# Shaping a minibinder for a DUF4286 family protein

The binder covers a surface formed mainly by the beta strands of its target, a DUF4286 family protein from Flavobacteriales, with loops and helices at the margins. The starting design has 85 residues and meets this surface through a loop and its second helix. Every structure and binding effect described here comes from computation, not experiment.

Target sequence: MFIYNVTINVEDSIHEKWKKWMIEIHIPEVLETGCFLESRFSQVIVKEESGTTYSIQYLYNDKEDFKVYEQLYAEELRNKTEDLFGGKYVAFRTTLDIIDIKNKKSL

Starting binder sequence: GDDDDDDADTVVVVVFKAADGSLRARFTDANGETEVVDLDKSVVELKSPAKREALQKAQVPILLAMRKLRSLPPGSQIRHVVKVV

All swaps are in the binder, and each variant is built on and compared with the running best, initially the starting design.

## Variant 1

Swapping Leu39 to Ile, Ser42 to Tyr, Leu63 to Met and Leu64 to Trp makes predicted affinity fall sharply. Leu63 lies across the target's Thr7, Ile8, Asn9, Val90, Ala91 and Phe92. Methionine reaches target Thr53 but leaves Ile8, Ala91 and Phe92, a loss that Trp64's new hydrogen bond to target Glu48 may not repay.

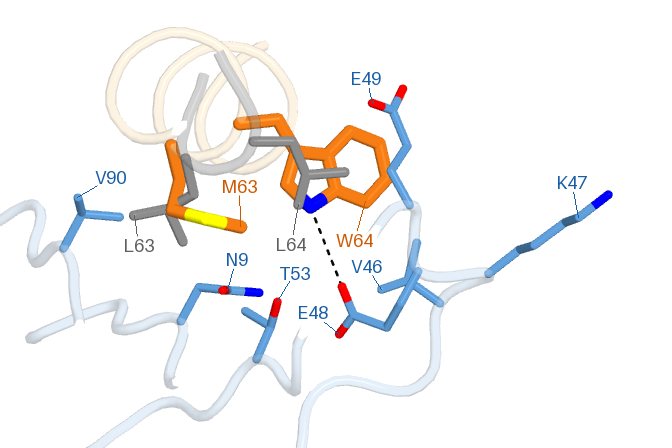
Leu63 to Met and Leu64 to Trp near target Asn9, Glu48 and Val90, with old side chains gray, new ones orange and target residues blue. Dashes in these pictures mark polar contacts in a single prediction; some don't hold up in repeat predictions, and the text doesn't count them.

## Variant 2

With Leu39 to Lys, Val44 to Ile, Leu63 to Gln and Leu64 to His, predicted affinity decreases greatly. The complex cannot be modelled reliably. Leu39 and Leu63 both touched target Phe92, whose aromatic ring plausibly suits their polar replacements less well.

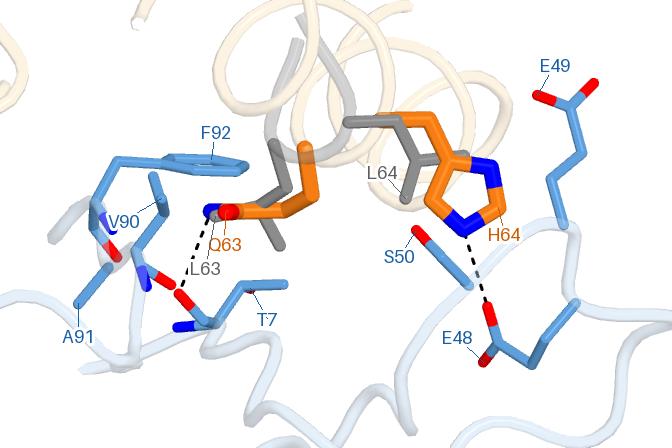
Leu63 to Gln and Leu64 to His near target Thr7, Glu49 and Phe92.

## Variant 3

The combination of Leu39 to Phe, Val60 to Ile, Leu63 to Gly and Arg70 to His is expected to hurt badly. No dependable arrangement emerges. Glycine removes a broadly packed side chain and tends to destabilize helices, either of which could contribute.

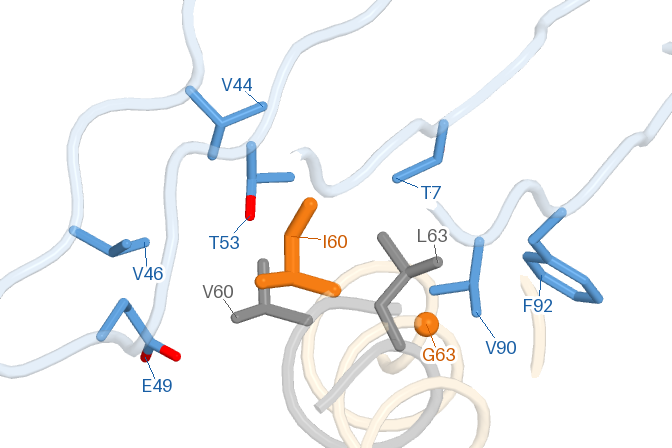
Leu63 to Gly and Val60 to Ile near target Val46, Val90 and Phe92.

## Variant 4

Together, Leu39 to Tyr, Val43 to Trp and Met66 to Leu are predicted to be highly damaging. The binder's position becomes uncertain. Val43, in the loop, fitted against the target's Phe66, Arg93 and Thr94, where tryptophan may be too bulky.

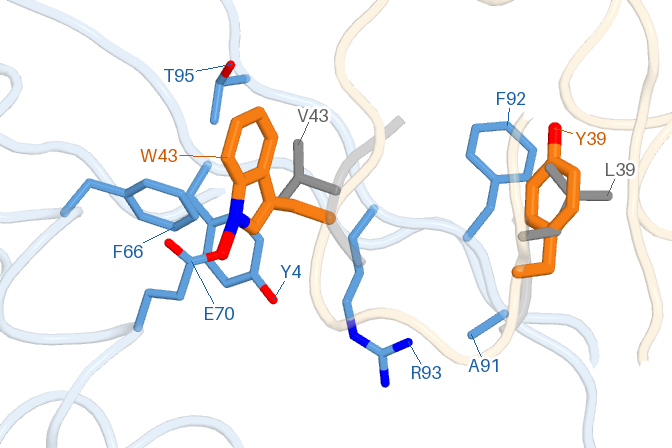
Val43 to Trp and Leu39 to Tyr near target Phe66, Phe92 and Arg93.

## Variant 5

After Lys41 to Phe, Leu63 to Glu, Leu64 to Ile and Arg67 to Ile, predicted affinity falls steeply. Glu63 brings charge to a largely nonpolar patch and retains only target Thr7 and Phe92. Ile67 cannot make arginine's hydrogen bonds to target Asn9 and the Ser50 backbone, and binder Gln59 loses its bond to target Thr7.

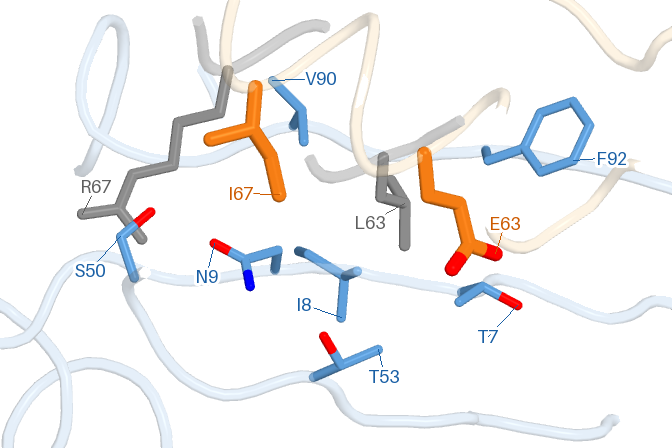
Leu63 to Glu and Arg67 to Ile near target Asn9, Ser50 and Phe92.

## Variant 6

Changing Leu39 to Gln, Ser42 to Glu, Leu55 to Phe and Met66 to Phe brings a large decrease in predicted affinity. Gln39 leaves target Phe92 for Val90 and a hydrogen bond to the Ala91 backbone. Both new phenylalanines keep their predecessors' partners, so the contacts do not readily explain the size of the loss.

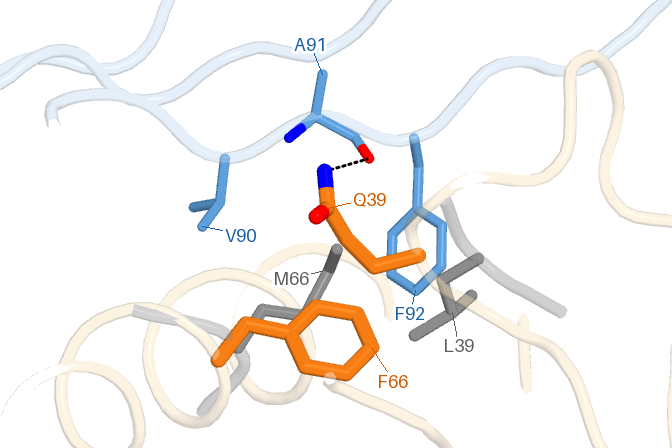
Leu39 to Gln and Met66 to Phe near target Val90, Ala91 and Phe92.

## Variant 7

Asp40 to Ser, Val44 to Met, Leu63 to Phe and Met66 to Phe are jointly expected to hurt severely. The model finds no convincing placement. Two rigid rings on neighboring helical turns may crowd target Val90, which both original side chains touched.

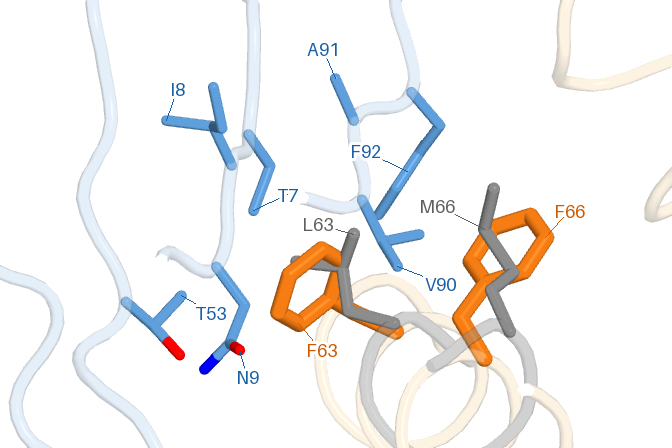
Leu63 to Phe and Met66 to Phe near target Thr7, Val90 and Phe92.

## Variant 8

When Lys41 to Gln accompanies Val44 to Arg, predicted affinity falls a long way. Gln41 still hydrogen-bonds to target Arg78, but Arg44 gives up valine's contact with target Phe92 and its backbone pairing with Arg93. Binder Val43 takes over both roles and abandons its own packing, suggesting that the loop slips by one residue.

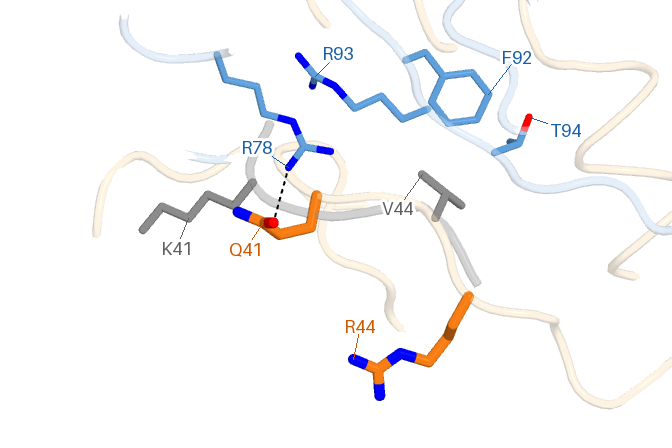
Lys41 to Gln and Val44 to Arg near target Arg78, Phe92 and Arg93.

## Variant 9

The swaps Val43 to Ala, Leu63 to Ala, Leu64 to Phe and Arg70 to Glu are predicted to be very damaging. Ala43 loses target Thr94, Ala63 only grazes the strands, and Glu70 lacks arginine's hydrogen bonds to the target backbone at Gly87 and Tyr89. Gains elsewhere, including Phe64 against target Glu48, apparently cannot compensate.

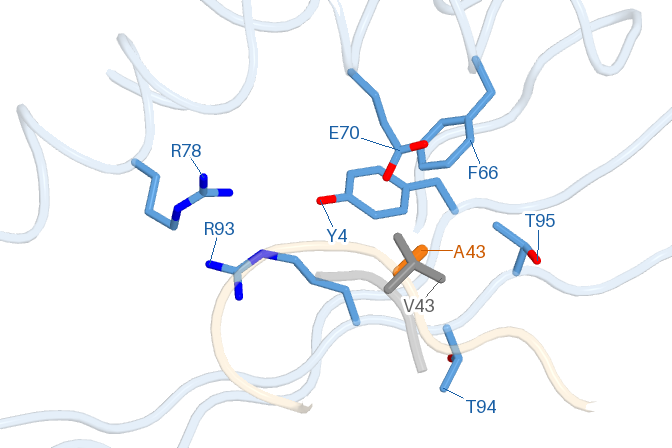
Val43 to Ala near target Phe66, Arg93 and Thr94.

## Variant 10

Predicted affinity decreases with Val60 to Ile, Leu64 to Ile and Arg70 to Pro. Ile60 remains marginal, Ile64 lets go of target Glu49, and Pro70 holds none of arginine's contacts. Binder Arg67 also loses target Ser50, so weaker anchoring at this end of the helix is a likely cause.

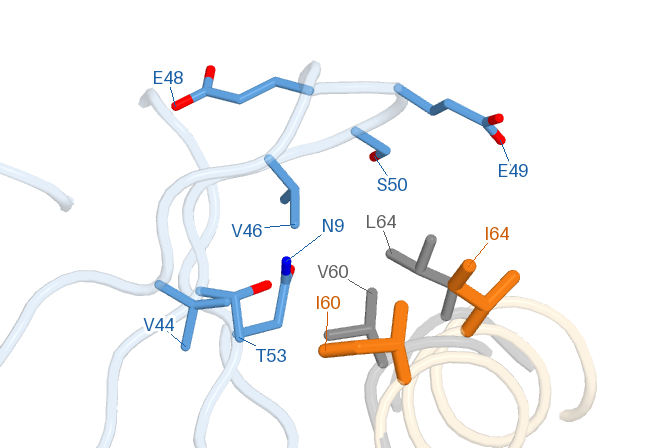
Val60 to Ile and Leu64 to Ile near target Val44, Glu49 and Thr53.

## Variant 11

On swapping Lys51 to Ala, Gln59 to Lys and Leu63 to Ile, predicted affinity rises. Ile63 keeps all of leucine's partners, and binder Met66 now reaches target Phe92. Lys59 stays against that ring without glutamine's hydrogen bond to target Thr7, while position 51 makes no lasting contact. Snugger nonpolar packing may explain the gain, though no single swap can be credited. All three enter the running best.

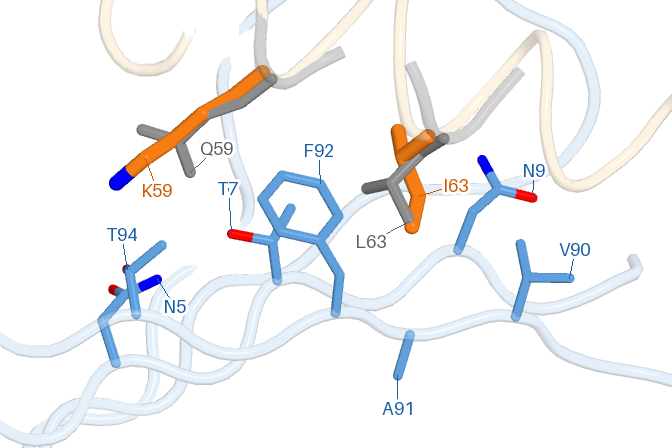
Leu63 to Ile and Gln59 to Lys near target Thr7, Val90 and Phe92.

## Variant 12

Pairing Arg67 to Met with Arg70 to Glu is expected to hurt greatly. Both new residues touch target Val90, but Met67 loses arginine's hydrogen bond to target Asn9 and its contacts with Glu11 and Ser50. Replacing two positive charges with a neutral and a negative side chain near target Glu11 is probably unfavorable too.

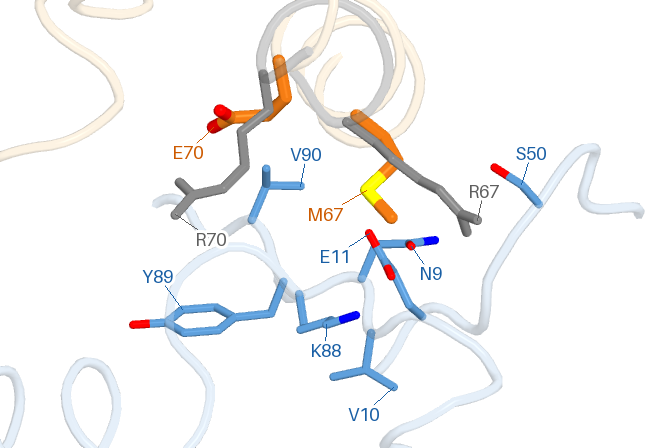
Arg67 to Met and Arg70 to Glu near target Asn9, Glu11 and Val90.

## Variant 13

With Val43 to Pro, Glu53 to Ile, Ile63 to Ala and Met66 to Lys, predicted affinity falls heavily. No trustworthy complex results. Shrinking position 63 and charging position 66 could undermine packing over target Val90 and Phe92, while proline may distort the loop.

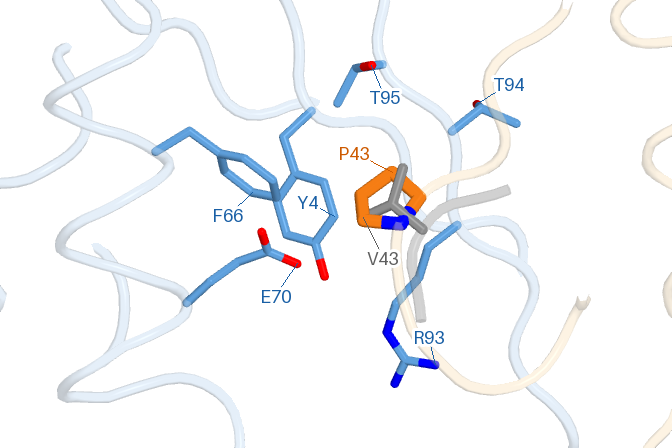
Val43 to Pro near target Tyr4, Phe66 and Arg93.

## Variant 14

Taken together, Asp6 to Val, Val14 to Ile, Ser42 to Gly and Leu72 to Ala are predicted to be advantageous. Gly42 brushes target Arg78 and Arg93, whereas serine brushed only Arg93, and the other positions make no persistent contact. Loop flexibility or the binder's own folding might matter, but the contacts leave the gain unexplained. All four carry forward.

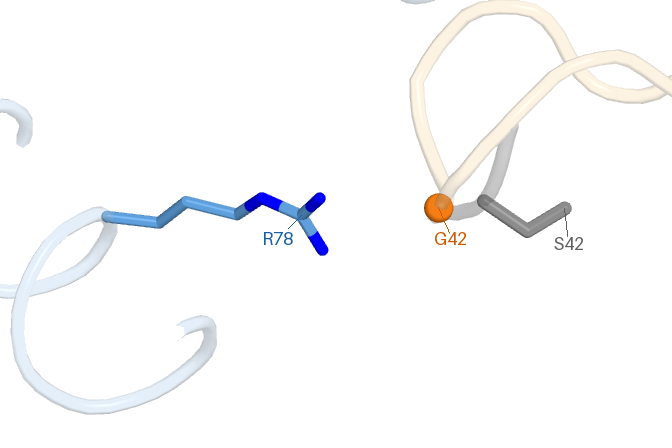
Ser42 to Gly near target Arg78.

## Variant 15

Leu39 to Ile, Gln56 to Tyr and Ile63 to Asp produce a large fall in predicted affinity. The binder cannot be placed with certainty. Aspartate would put a short, charged side chain against target Val90 and Phe92, where shedding its surrounding water is likely costly.

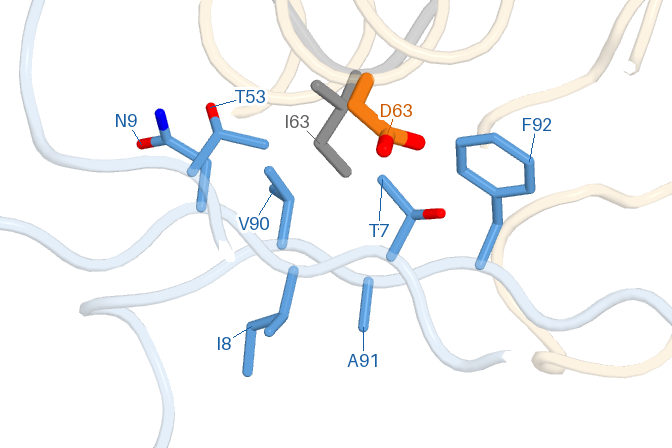
Ile63 to Asp, laid onto the earlier design's pose, near target Thr7, Val90 and Phe92.

## Variant 16

Combining Asp40 to Gln with Leu55 to Ile increases predicted affinity. In the running best, Leu55 touches only target Thr94, whereas isoleucine spans both Thr94 and Phe92. Gln40 removes a negative charge and lightly meets target Ala91. Either swap might outweigh binder Arg67's lost contact with target Glu11, and both are kept.

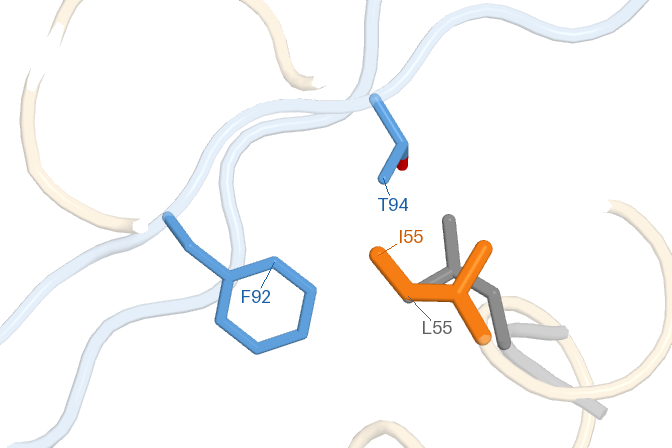
Leu55 to Ile near target Phe92 and Thr94.

## Variant 17

Gly42 to Ala, Ile63 to Phe, Arg67 to Ile and Arg70 to Pro are predicted to be severely damaging. The modelled arrangement is unreliable. Phenylalanine may overfill position 63, and neither arginine's replacement can supply its polar bonds, including the salt bridge Arg70 makes with target Glu11 in the running best.

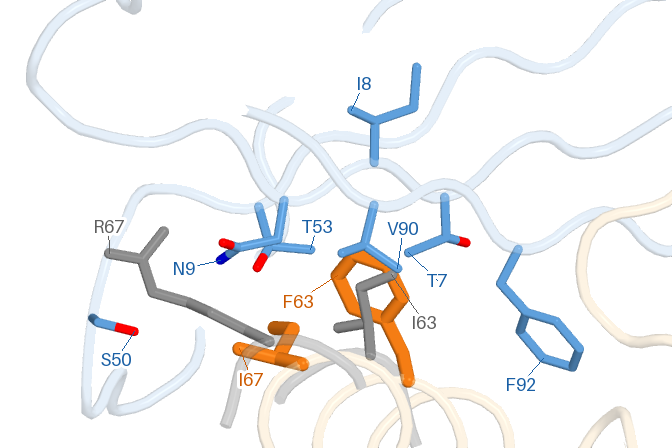
Ile63 to Phe and Arg67 to Ile near target Asn9, Ser50 and Phe92.

## The resulting design

Variant 16 is the overall best, carrying the swaps of variants 11, 14 and 16. Its interface is confidently modelled, and its predicted affinity is far above that of the start.

Final binder sequence: GDDDDVDADTVVVIVFKAADGSLRARFTDANGETEVVDLQKGVVELKSPAAREAIQKAKVPIILAMRKLRSAPPGSQIRHVVKVV

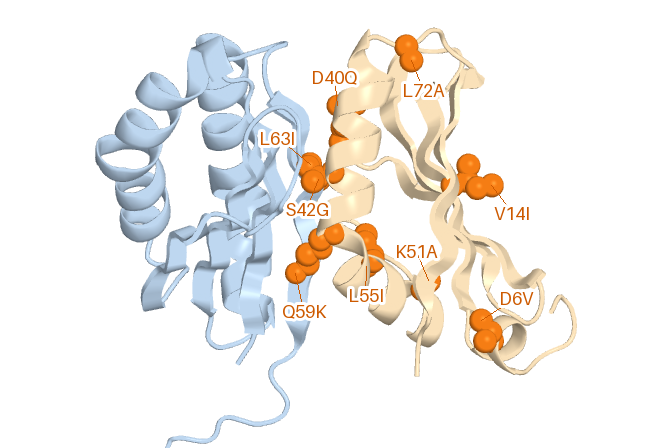
The final complex, with the target pale blue, the binder pale orange and side chains that differ from the start as orange spheres.

## What the target wants

Because swaps always came in groups, preferences at individual positions are inferences.

The predictions favor medium-sized nonpolar side chains over target Val90 and Phe92. Binder Ile63 is central, supported by Ile55, Ile62, Met66 and Lys59, whose long chain can pack despite its charged tip. At position 63, leucine and isoleucine fit, while every variant with a small, polar, charged, aromatic or methionine side chain there fares much worse.

In the loop, they favor valine at 43, against target Tyr4 and Phe66, and at 44, pairing through its backbone with target Arg93. At the rim, they favor long, positively charged hydrogen-bond donors: binder Arg67 for target Asn9 and Ser50, and binder Arg70 for target Glu11 and Tyr89.

The changes to avoid, on these predictions, are burying charge in the center, crowding it with rings, disturbing the loop's backbone pairing and removing the rim arginines.